Tuning a nanobody against a bacterial nucleotide dehydratase

Our target is the S-adenosylmethionine-dependent nucleotide dehydratase of Photobacterium kishitanii: MSIQELVINFHMTETCNFRCEYCYATWDSNNSQQELHHSYSNIKELITKTANYFLNDNPIKQKLGYKTVRLNFAGGEPVMLGSRFIKAILLAKSLGLNTSLITNGHLLTNTIVSKISPQLDMLEISFDTADHLLADSIGRVDRKKNWLSPQRLKEIVSNYRQSNPCGMVKINTVVNKYNWEETLTATITRIMPDKWKILRVLPVYSDSLCVTQEQYNLIKNNMA

Our starting nanobody, numbered sequentially along its chain, is: QVQLQESGGGLVQPGGSLRLSCAASGSISGIKAMGWYRQAPGKQREQVATINNPGRTNYADSVKGRFTISRDNAKNTVYLQMNSLKPEDTAVYYCNAWKRPPGTPLTQSWGQGTQVTVSS

Co-folded model of the target and the binder:
């Protein structure tokens, strides 16, 4: 069976402004000159080569039959790269790639959202709790204990949709030992994301965070 | 190019209702969303309501609960049902369409506008 869209995950950096207990990324402060995020020319070269290969005929396209290619900007927190992050999205779109971003949302200002939204086909925001104390416990806070509030999440999504009514919004929620009793339905209902993906914490992190019957009901209300 | 034809504007008393229509024709296959903007005298054009291809709607705060955008896919037409009209709703209403050709930035096409006047 052919797929419609090939998704390529682009891990721009391992650096993140949050320190979540269950994040796969290394929160190492070592800034190697070999990392892509330190050199925009390396970022540009990689994106350009990716577009040239995957948008033209190639063995993978012959096998999978995809029609479009989406570059998914990910990593620790891509927004931390500032102007390099913005330029990378604009470049990818100009080369014929579709674009998406996975972000914790905290660094997204209205100015940044307005700049990237016309070039951003999907906005994916990680949102695990509407409670500041739980966000602190999970590590979804910066050094000053600031977080992504439910109100700020709503503002980001509204700004994105106003700037790009065609864009897709996805919310990702990881259920863990801190938030398993929390009901996010009211917050998510006000957002009305195109998809709400609810994930259990993997056994590698904690076995104790199994999905309850109530949490299972939330999964069945997935908006995708 | 996309051509957008508005209809349904006019004069109405406060508290009244009006239904705007916008039919899209021409190169419509790339349209991903449609919507309504309005521009009152001396003000900048503002977004009123949008609807995208999956059917998700957005509304300006000033019109929530009073205006409803809907779509007829078979006719490539969007509607704006405007209820409980107020004098501050007086404006020229513009239909627009967002088009996103593969690998290109989002672009907008505009209609000519239709006047809505709410006055006693």
């Amino acid at each position: 069976m052919s797929i419609q869209e090939l998704v390529i995950n682009f891990h721009m950096t391992e650096t993140c402004n949050f320190r979540c207990e269950y994040c796969y990324a290394t929160w190492d402060s070592n800034n190697s000159q070999q990392e892509l995020h330190h050199s925009y020319s390396n970022i540009k070269e990689l994106i350009t080569k990716t577009a040239n290969y995957f948008l033209n005929d190639n063995p993978i396209k012959q096998k999978l039959g995809y029609k479009t290619v989406r570059l998914n900007f990910a990593g620790g927190e891509p927004v931390m790269l500032g102007s390099r992050f913005i330029k990378a999205i604009l470049l990818a779109k100009s080369l014929g790639l579709n674009t998406s971003l996975i972000t914790n949302g905290h660094l997204l200002t209205n100015t940044i959202v307005s700049k990237i939204s016309p070039q951003l086909d999907m906005l994916e925001i990680s949102f695990d709790t509407a409670d500041h104390l739980l966000a602190d416990s999970i590590g979804r806070v910066d050094r000053k204990k600031n977080w992504l509030s439910p109100q700020r999440l709503k503002e980001i999504v509204s700004n994105y949709r106003q700037s790009n009514p065609c864009g897709m919004v996805k919310i990702n929620t990881v259920v863990n030992k801190y938030n398993w009793e929390e009901t996010l339905t009211a917050t998510i209902t006000r957002i009305m994301p195109d998809k709400w993906k609810i994930l259990r914490v993997l056994p590698v992190y904690s076995d104790s965070l199994c999905v309850t019957q109530e949490q299972y009901n939330l999964i069945k209300n997935n908006m995708a | 190019q996309v051509q957008l034809q508005e209809s349904g504007g006019g004069l109405v008393q406060p508290g009244g209702s009006l239904r705007l229509s916008c039919a899209a024709s021409g190169s419509i296959s790339g349209i991903k969303a449609m919507g309504w903007y309005r521009q009152a005298p001396g003000k900048q054009r503002e977004q009123v309501a949008t609807i995208n291809n999956p059917g998700r709607t957005n509304y300006a705060d000033s019109v929530k609960g009073r205006f409803t955008i809907s779509r007829d896919n078979a006719k490539n037409t969007v509607y704006l049902q405007m209820n409980s009209l107020k004098p501050e709703d007086t404006a020229v209403y513009y239909c627009n369409a967002w088009k996103r050709p593969p690998g290109t930035p989002l672009t907008q096409s505009w209609g000519q506008g239709t006047q809505v006047t709410v006055s006693s």

Every structure and binding effect we discuss is computed, not measured.

Round one changes the binder's Thr50 to Arg, in CDR2, where the threonine rests against the target's Pro165. Predicted binding is much weaker, and the starting design remains the current lead. No reliable pose emerges, so we can only infer that a long, charged side chain fits poorly beside the proline ring.

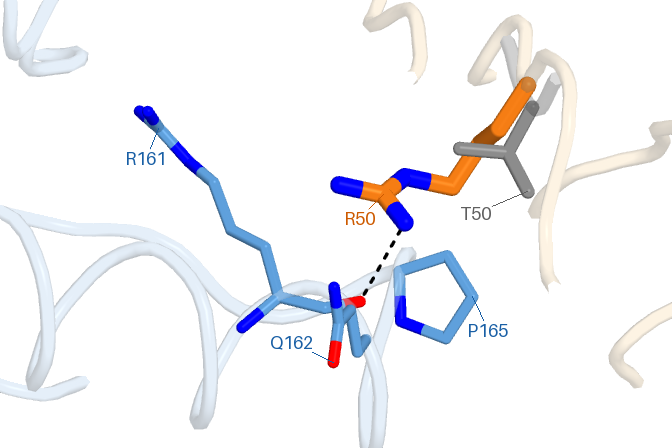
Thr50 to Arg near the target's Arg161, Gln162 and Pro165, with the old side chain gray, the new one orange and target residues blue. Each close-up shows one of several predicted models, with close polar atoms joined by dashes; the text counts only contacts that most of the models share.

In round two we take Pro54 to Arg, at a CDR2 position with no lasting target contact. The modelled interaction gets much stronger, and this becomes the current lead. The arginine hydrogen bonds to the backbone of the target's Cys166 and Gly167, lies against Met168 and Asp194, and forms a salt bridge with that aspartate. Nearby, the binder's Arg56 trades a backbone hydrogen bond at the target's Pro165 for one at Met192, while the binder's Asn58 bonds to the target's Ser158. Arginine probably suits this spot because it combines reach, hydrogen bond donors and positive charge.

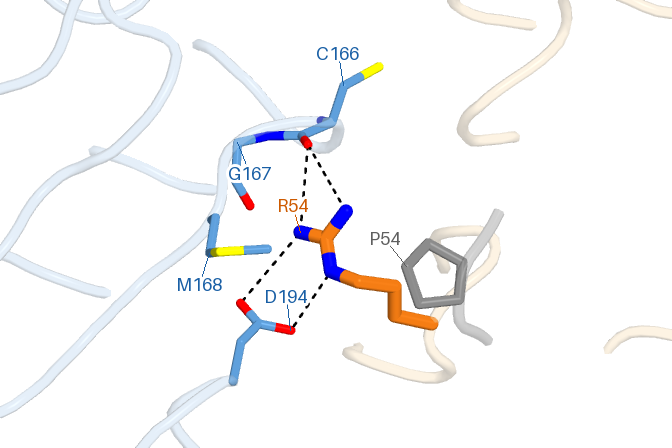
Pro54 to Arg, with the target's Cys166, Gly167, Met168 and Asp194.

Round three moves to CDR1 with Lys32 to Trp. The lysine sits against the target's Cys166. The modelled interface deteriorates sharply, so we keep lysine. Tryptophan still meets Cys166, but the binder's Asn58 loses its hold on the target's Ser158 and Arg161. Perhaps the bulky ring shifts how the nanobody sits.

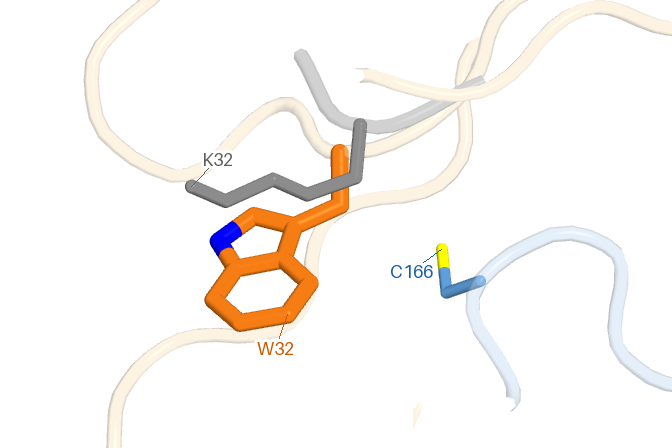
Lys32 to Trp beside the target's Cys166.

For round four, the mutation is Thr50 to Glu, again replacing the threonine that touches the target's Pro165. This is expected to hurt badly, and threonine stays. Once more there is no trustworthy pose. Since both charges fare poorly, the likely problem is fitting any longer, charged group here.

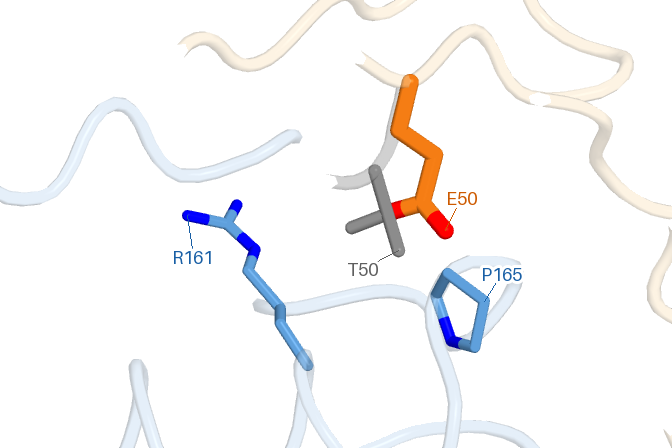
Thr50 to Glu near the target's Arg161 and Pro165.

Round five tries Thr57 to Ser in CDR2, where the threonine only grazes the target's Arg161. Predicted binding is weaker, and we drop the mutation. Serine makes no consistent contact. So small a contact change explains little, though threonine's branched side chain may help hold the local backbone in shape.

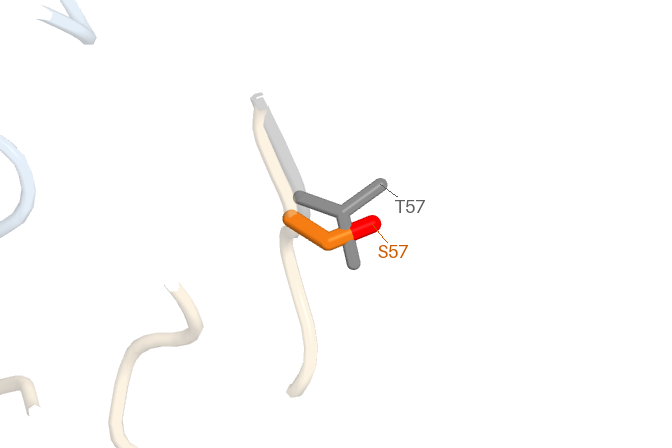
Thr57 to Ser, with no target residue close enough to be drawn.

Round six brings us to CDR3 and Leu106 to Ile. The leucine lies against the target's Asn164 and Cys166. The modelled interaction is essentially unchanged, so the current lead keeps leucine. Isoleucine retains those contacts and adds the target's Pro118, and the binder's Arg100 and Pro105 also gain some packing. Either hydrophobic shape seems to serve, and extra contacts need not mean a better prediction.

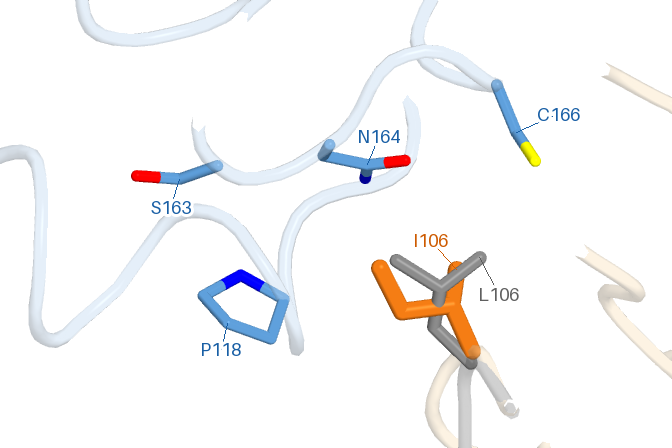
Leu106 to Ile among the target's Pro118, Ser163, Asn164 and Cys166.

Round seven combines Trp98 to Phe, Gly103 to Tyr and Thr104 to Glu in CDR3. The tryptophan rests on the target's Pro165, the glycine makes a backbone hydrogen bond to the target's Asn98, and the threonine brushes its Lys93. Together they make predicted binding far weaker, and none is kept. Phenylalanine still meets Pro165, but tyrosine merely skims the target's Gly96, without the bond to Asn98, and glutamate finds no steady partner. The binder's Asn58 also loses its bonds to the target's Ser158. We cannot assign the loss to any one mutation.

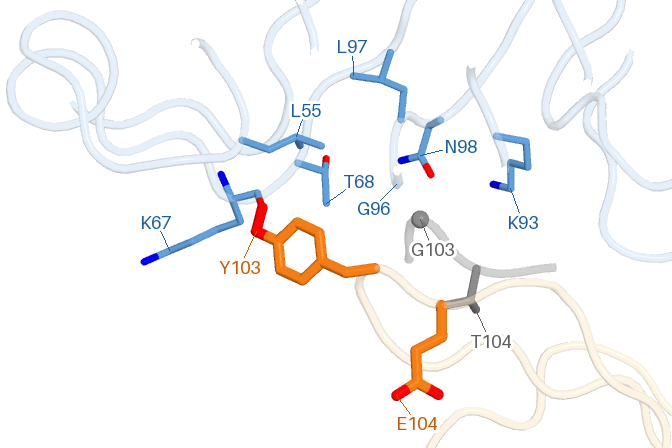
Gly103 to Tyr and Thr104 to Glu, with target residues including Lys93, Gly96 and Asn98.

In round eight we change Asn52 to Ser. This CDR2 asparagine hydrogen bonds to the backbone of the target's Pro165. The modelled interaction gets much weaker, so asparagine stays. Serine hardly reaches the proline, and the binder's Arg56 and Asn58 lose contacts with the target's Met192 and Ser158, respectively. Serine is probably too short to make a bond that helps position the whole loop.

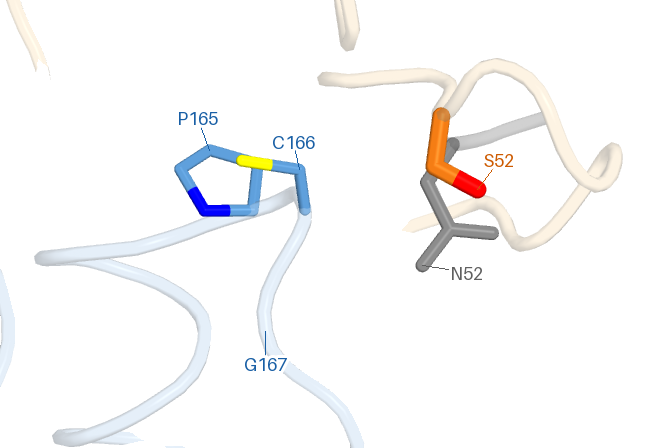
Asn52 to Ser near the target's Pro165, Cys166 and Gly167.

Round nine tests Lys32 to Glu, replacing the lysine that leans on the target's Cys166. The modelled interface improves, giving us a new current lead. Glutamate touches the same cysteine, and the binder's Thr104 gains a backbone hydrogen bond to the target's Lys93. No new salt bridge accounts for the gain. A flexible side chain may fit better than tryptophan, and a negative one may better balance the binder's many arginines, but that is conjecture.

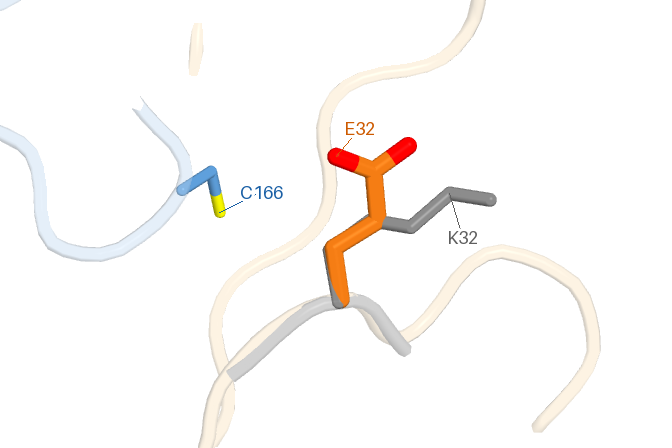
Lys32 to Glu beside the target's Cys166.

Round ten changes its CDR1 neighbor, Ala33 to Gly. The alanine sits against the target's Pro165. We expect this to hurt greatly, and alanine is retained. The prediction settles on no dependable pose. Removing the methyl group plausibly leaves a gap at the proline and loosens the binder's backbone.

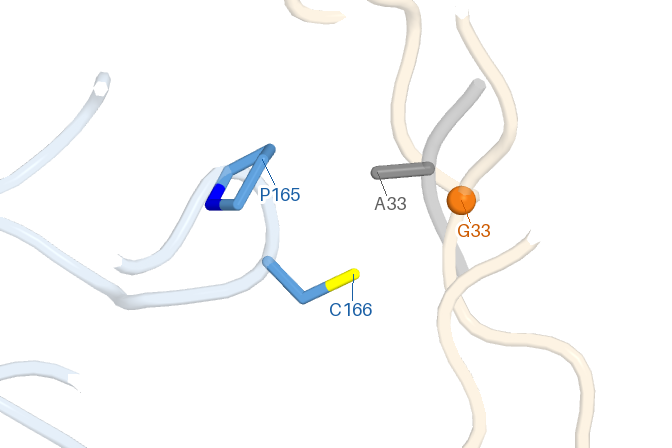
Ala33 to Gly near the target's Pro165 and Cys166.

Round eleven is Arg56 to Ser in CDR2. The arginine packs against the target's Arg161, Met192 and Asp194, hydrogen bonds to the backbone of Met192 and Pro193, and forms a salt bridge with Asp194. Predicted binding stays about level, and arginine remains in the current lead. Serine simply hydrogen bonds to Asp194. Relief from the like charge of Arg161 may offset the lost contacts.

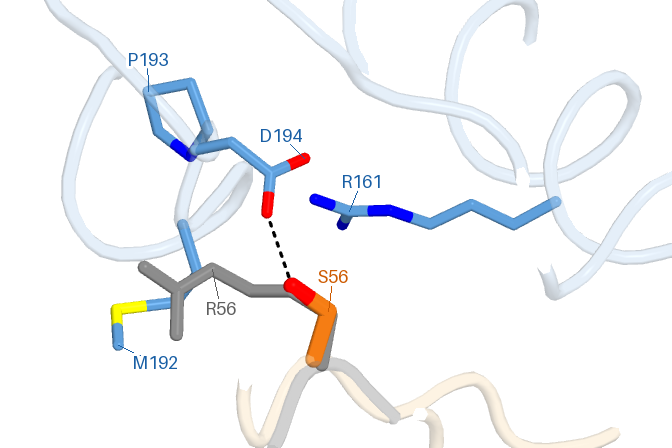
Arg56 to Ser, with the target's Arg161, Met192, Pro193 and Asp194.

Round twelve combines Gly103 to Ala, Thr104 to Gln and Leu106 to Ile. The glycine and threonine make backbone hydrogen bonds to the target's Asn98 and Lys93, respectively, and the leucine touches its Asn164 and Cys166. Predicted binding is stronger, and all three enter the current lead. Alanine and glutamine give up those bonds and only brush the region around Lys93. Isoleucine packs against the target's Pro118 and Asn164 and forms a backbone-to-backbone hydrogen bond with Pro118, while the binder's Pro105 settles against the target's Pro118 and Gln119. CDR3 seems to have found a better seat, but isoleucine alone made no difference earlier, so the credit goes to the combination.

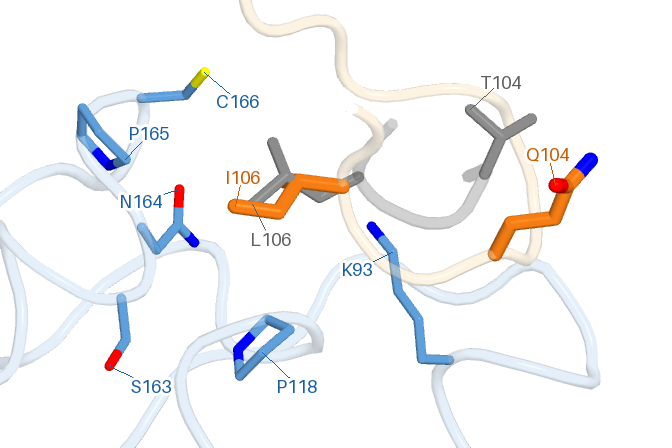
Leu106 to Ile and Thr104 to Gln, with target residues including Lys93, Pro118, Asn164 and Cys166.

In round thirteen we take Ala103 to Tyr, where the alanine lightly touches the target's Lys93, Ser94 and Gly96. The modelled interface holds roughly steady, and we stay with alanine. Tyrosine lies against the target's Leu95 and Gly96, while the binder's Arg56 loses its packing with the target's Arg161. There appears to be room for a ring, which hints that tyrosine alone does not explain round seven.

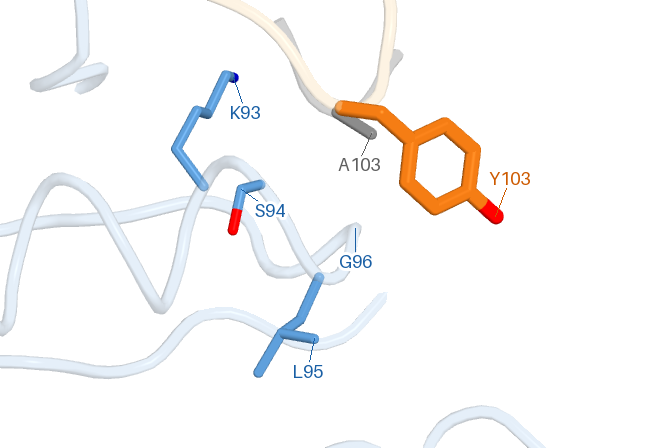
Ala103 to Tyr beside the target's Lys93, Ser94, Leu95 and Gly96.

Round fourteen changes Arg54 to Leu. The arginine bonds to the target's backbone at Cys166 and Gly167, touches Met168 and pairs with Asp194. The modelled interaction gets far weaker, so we keep arginine. Leucine only grazes Asp194, and the binder's Arg56 and Asn58 again lose contacts. Like the original proline, leucine offers neither charge nor side-chain hydrogen bonds, which this site apparently rewards.

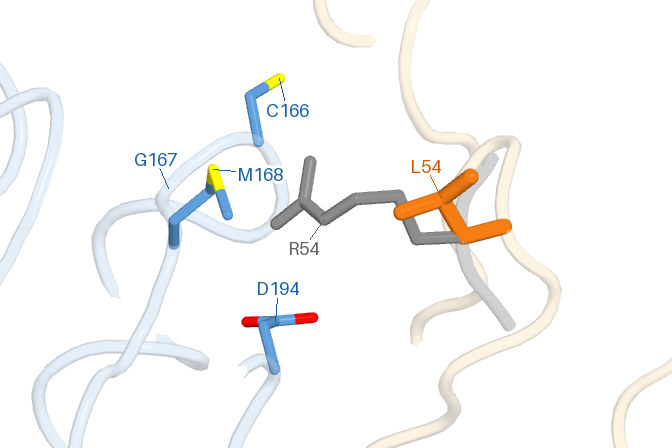
Arg54 to Leu, with the target's Cys166, Gly167, Met168 and Asp194.

Round fifteen tries Pro105 to Leu in CDR3, where the proline nestles against the target's Pro118 and Gln119. The modelled interface deteriorates severely, and proline stays. Leucine touches only Gln119, and the binder's Ile106 loses its backbone bond to Pro118. The rigid proline likely shapes the loop for that bond.

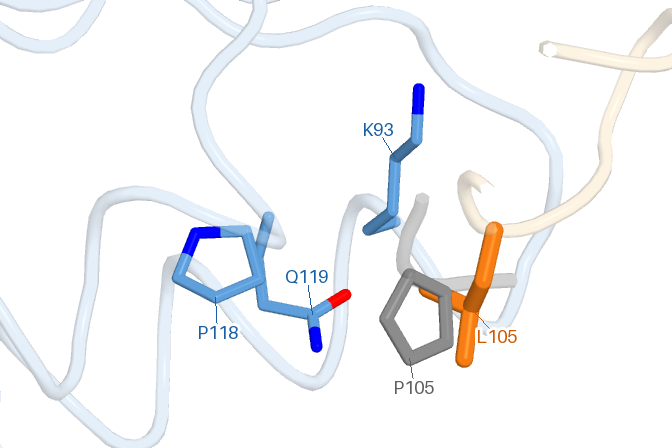
Pro105 to Leu near the target's Lys93, Pro118 and Gln119.

The best design overall comes from round twelve and carries Glu32, Arg54, Ala103, Gln104 and Ile106. Its modelled interface is confident, and its predicted binding is much stronger than at the start. Its sequence is: QVQLQESGGGLVQPGGSLRLSCAASGSISGIEAMGWYRQAPGKQREQVATINNRGRTNYADSVKGRFTISRDNAKNTVYLQMNSLKPEDTAVYYCNAWKRPPAQPITQSWGQGTQVTVSS

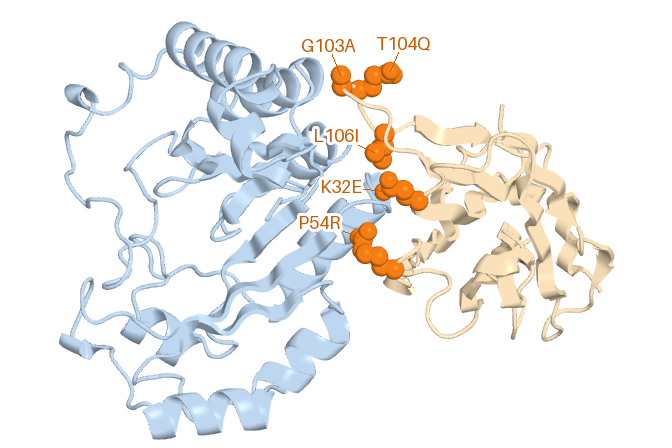
The final complex, with the target pale blue, the binder pale orange and side chains that differ from the start as orange spheres.

So what does this target want? The predictions favor a close fit around its Pro165, with the binder's small Ala33 and Thr50 packing there and Asn52 reaching the backbone. They favor arginine at binder position 54, whose charge and donors suit the target's Asp194 and the backbone of Cys166 and Gly167. The binder's Gln47, Asn58, Trp98 and Arg100 also contact the target, though none is tested alone.

Elsewhere on the binder, the predictions favor glutamate at 32, threonine at 57, and a rigid Pro105 followed by a branched hydrophobic residue near the target's Pro118. Positions 56 and 103 look more forgiving. The changes to avoid, by these predictions, are long charged side chains at 50, tryptophan at 32, shorter side chains at 33, 52 or 57, and leucine at 54 or 105.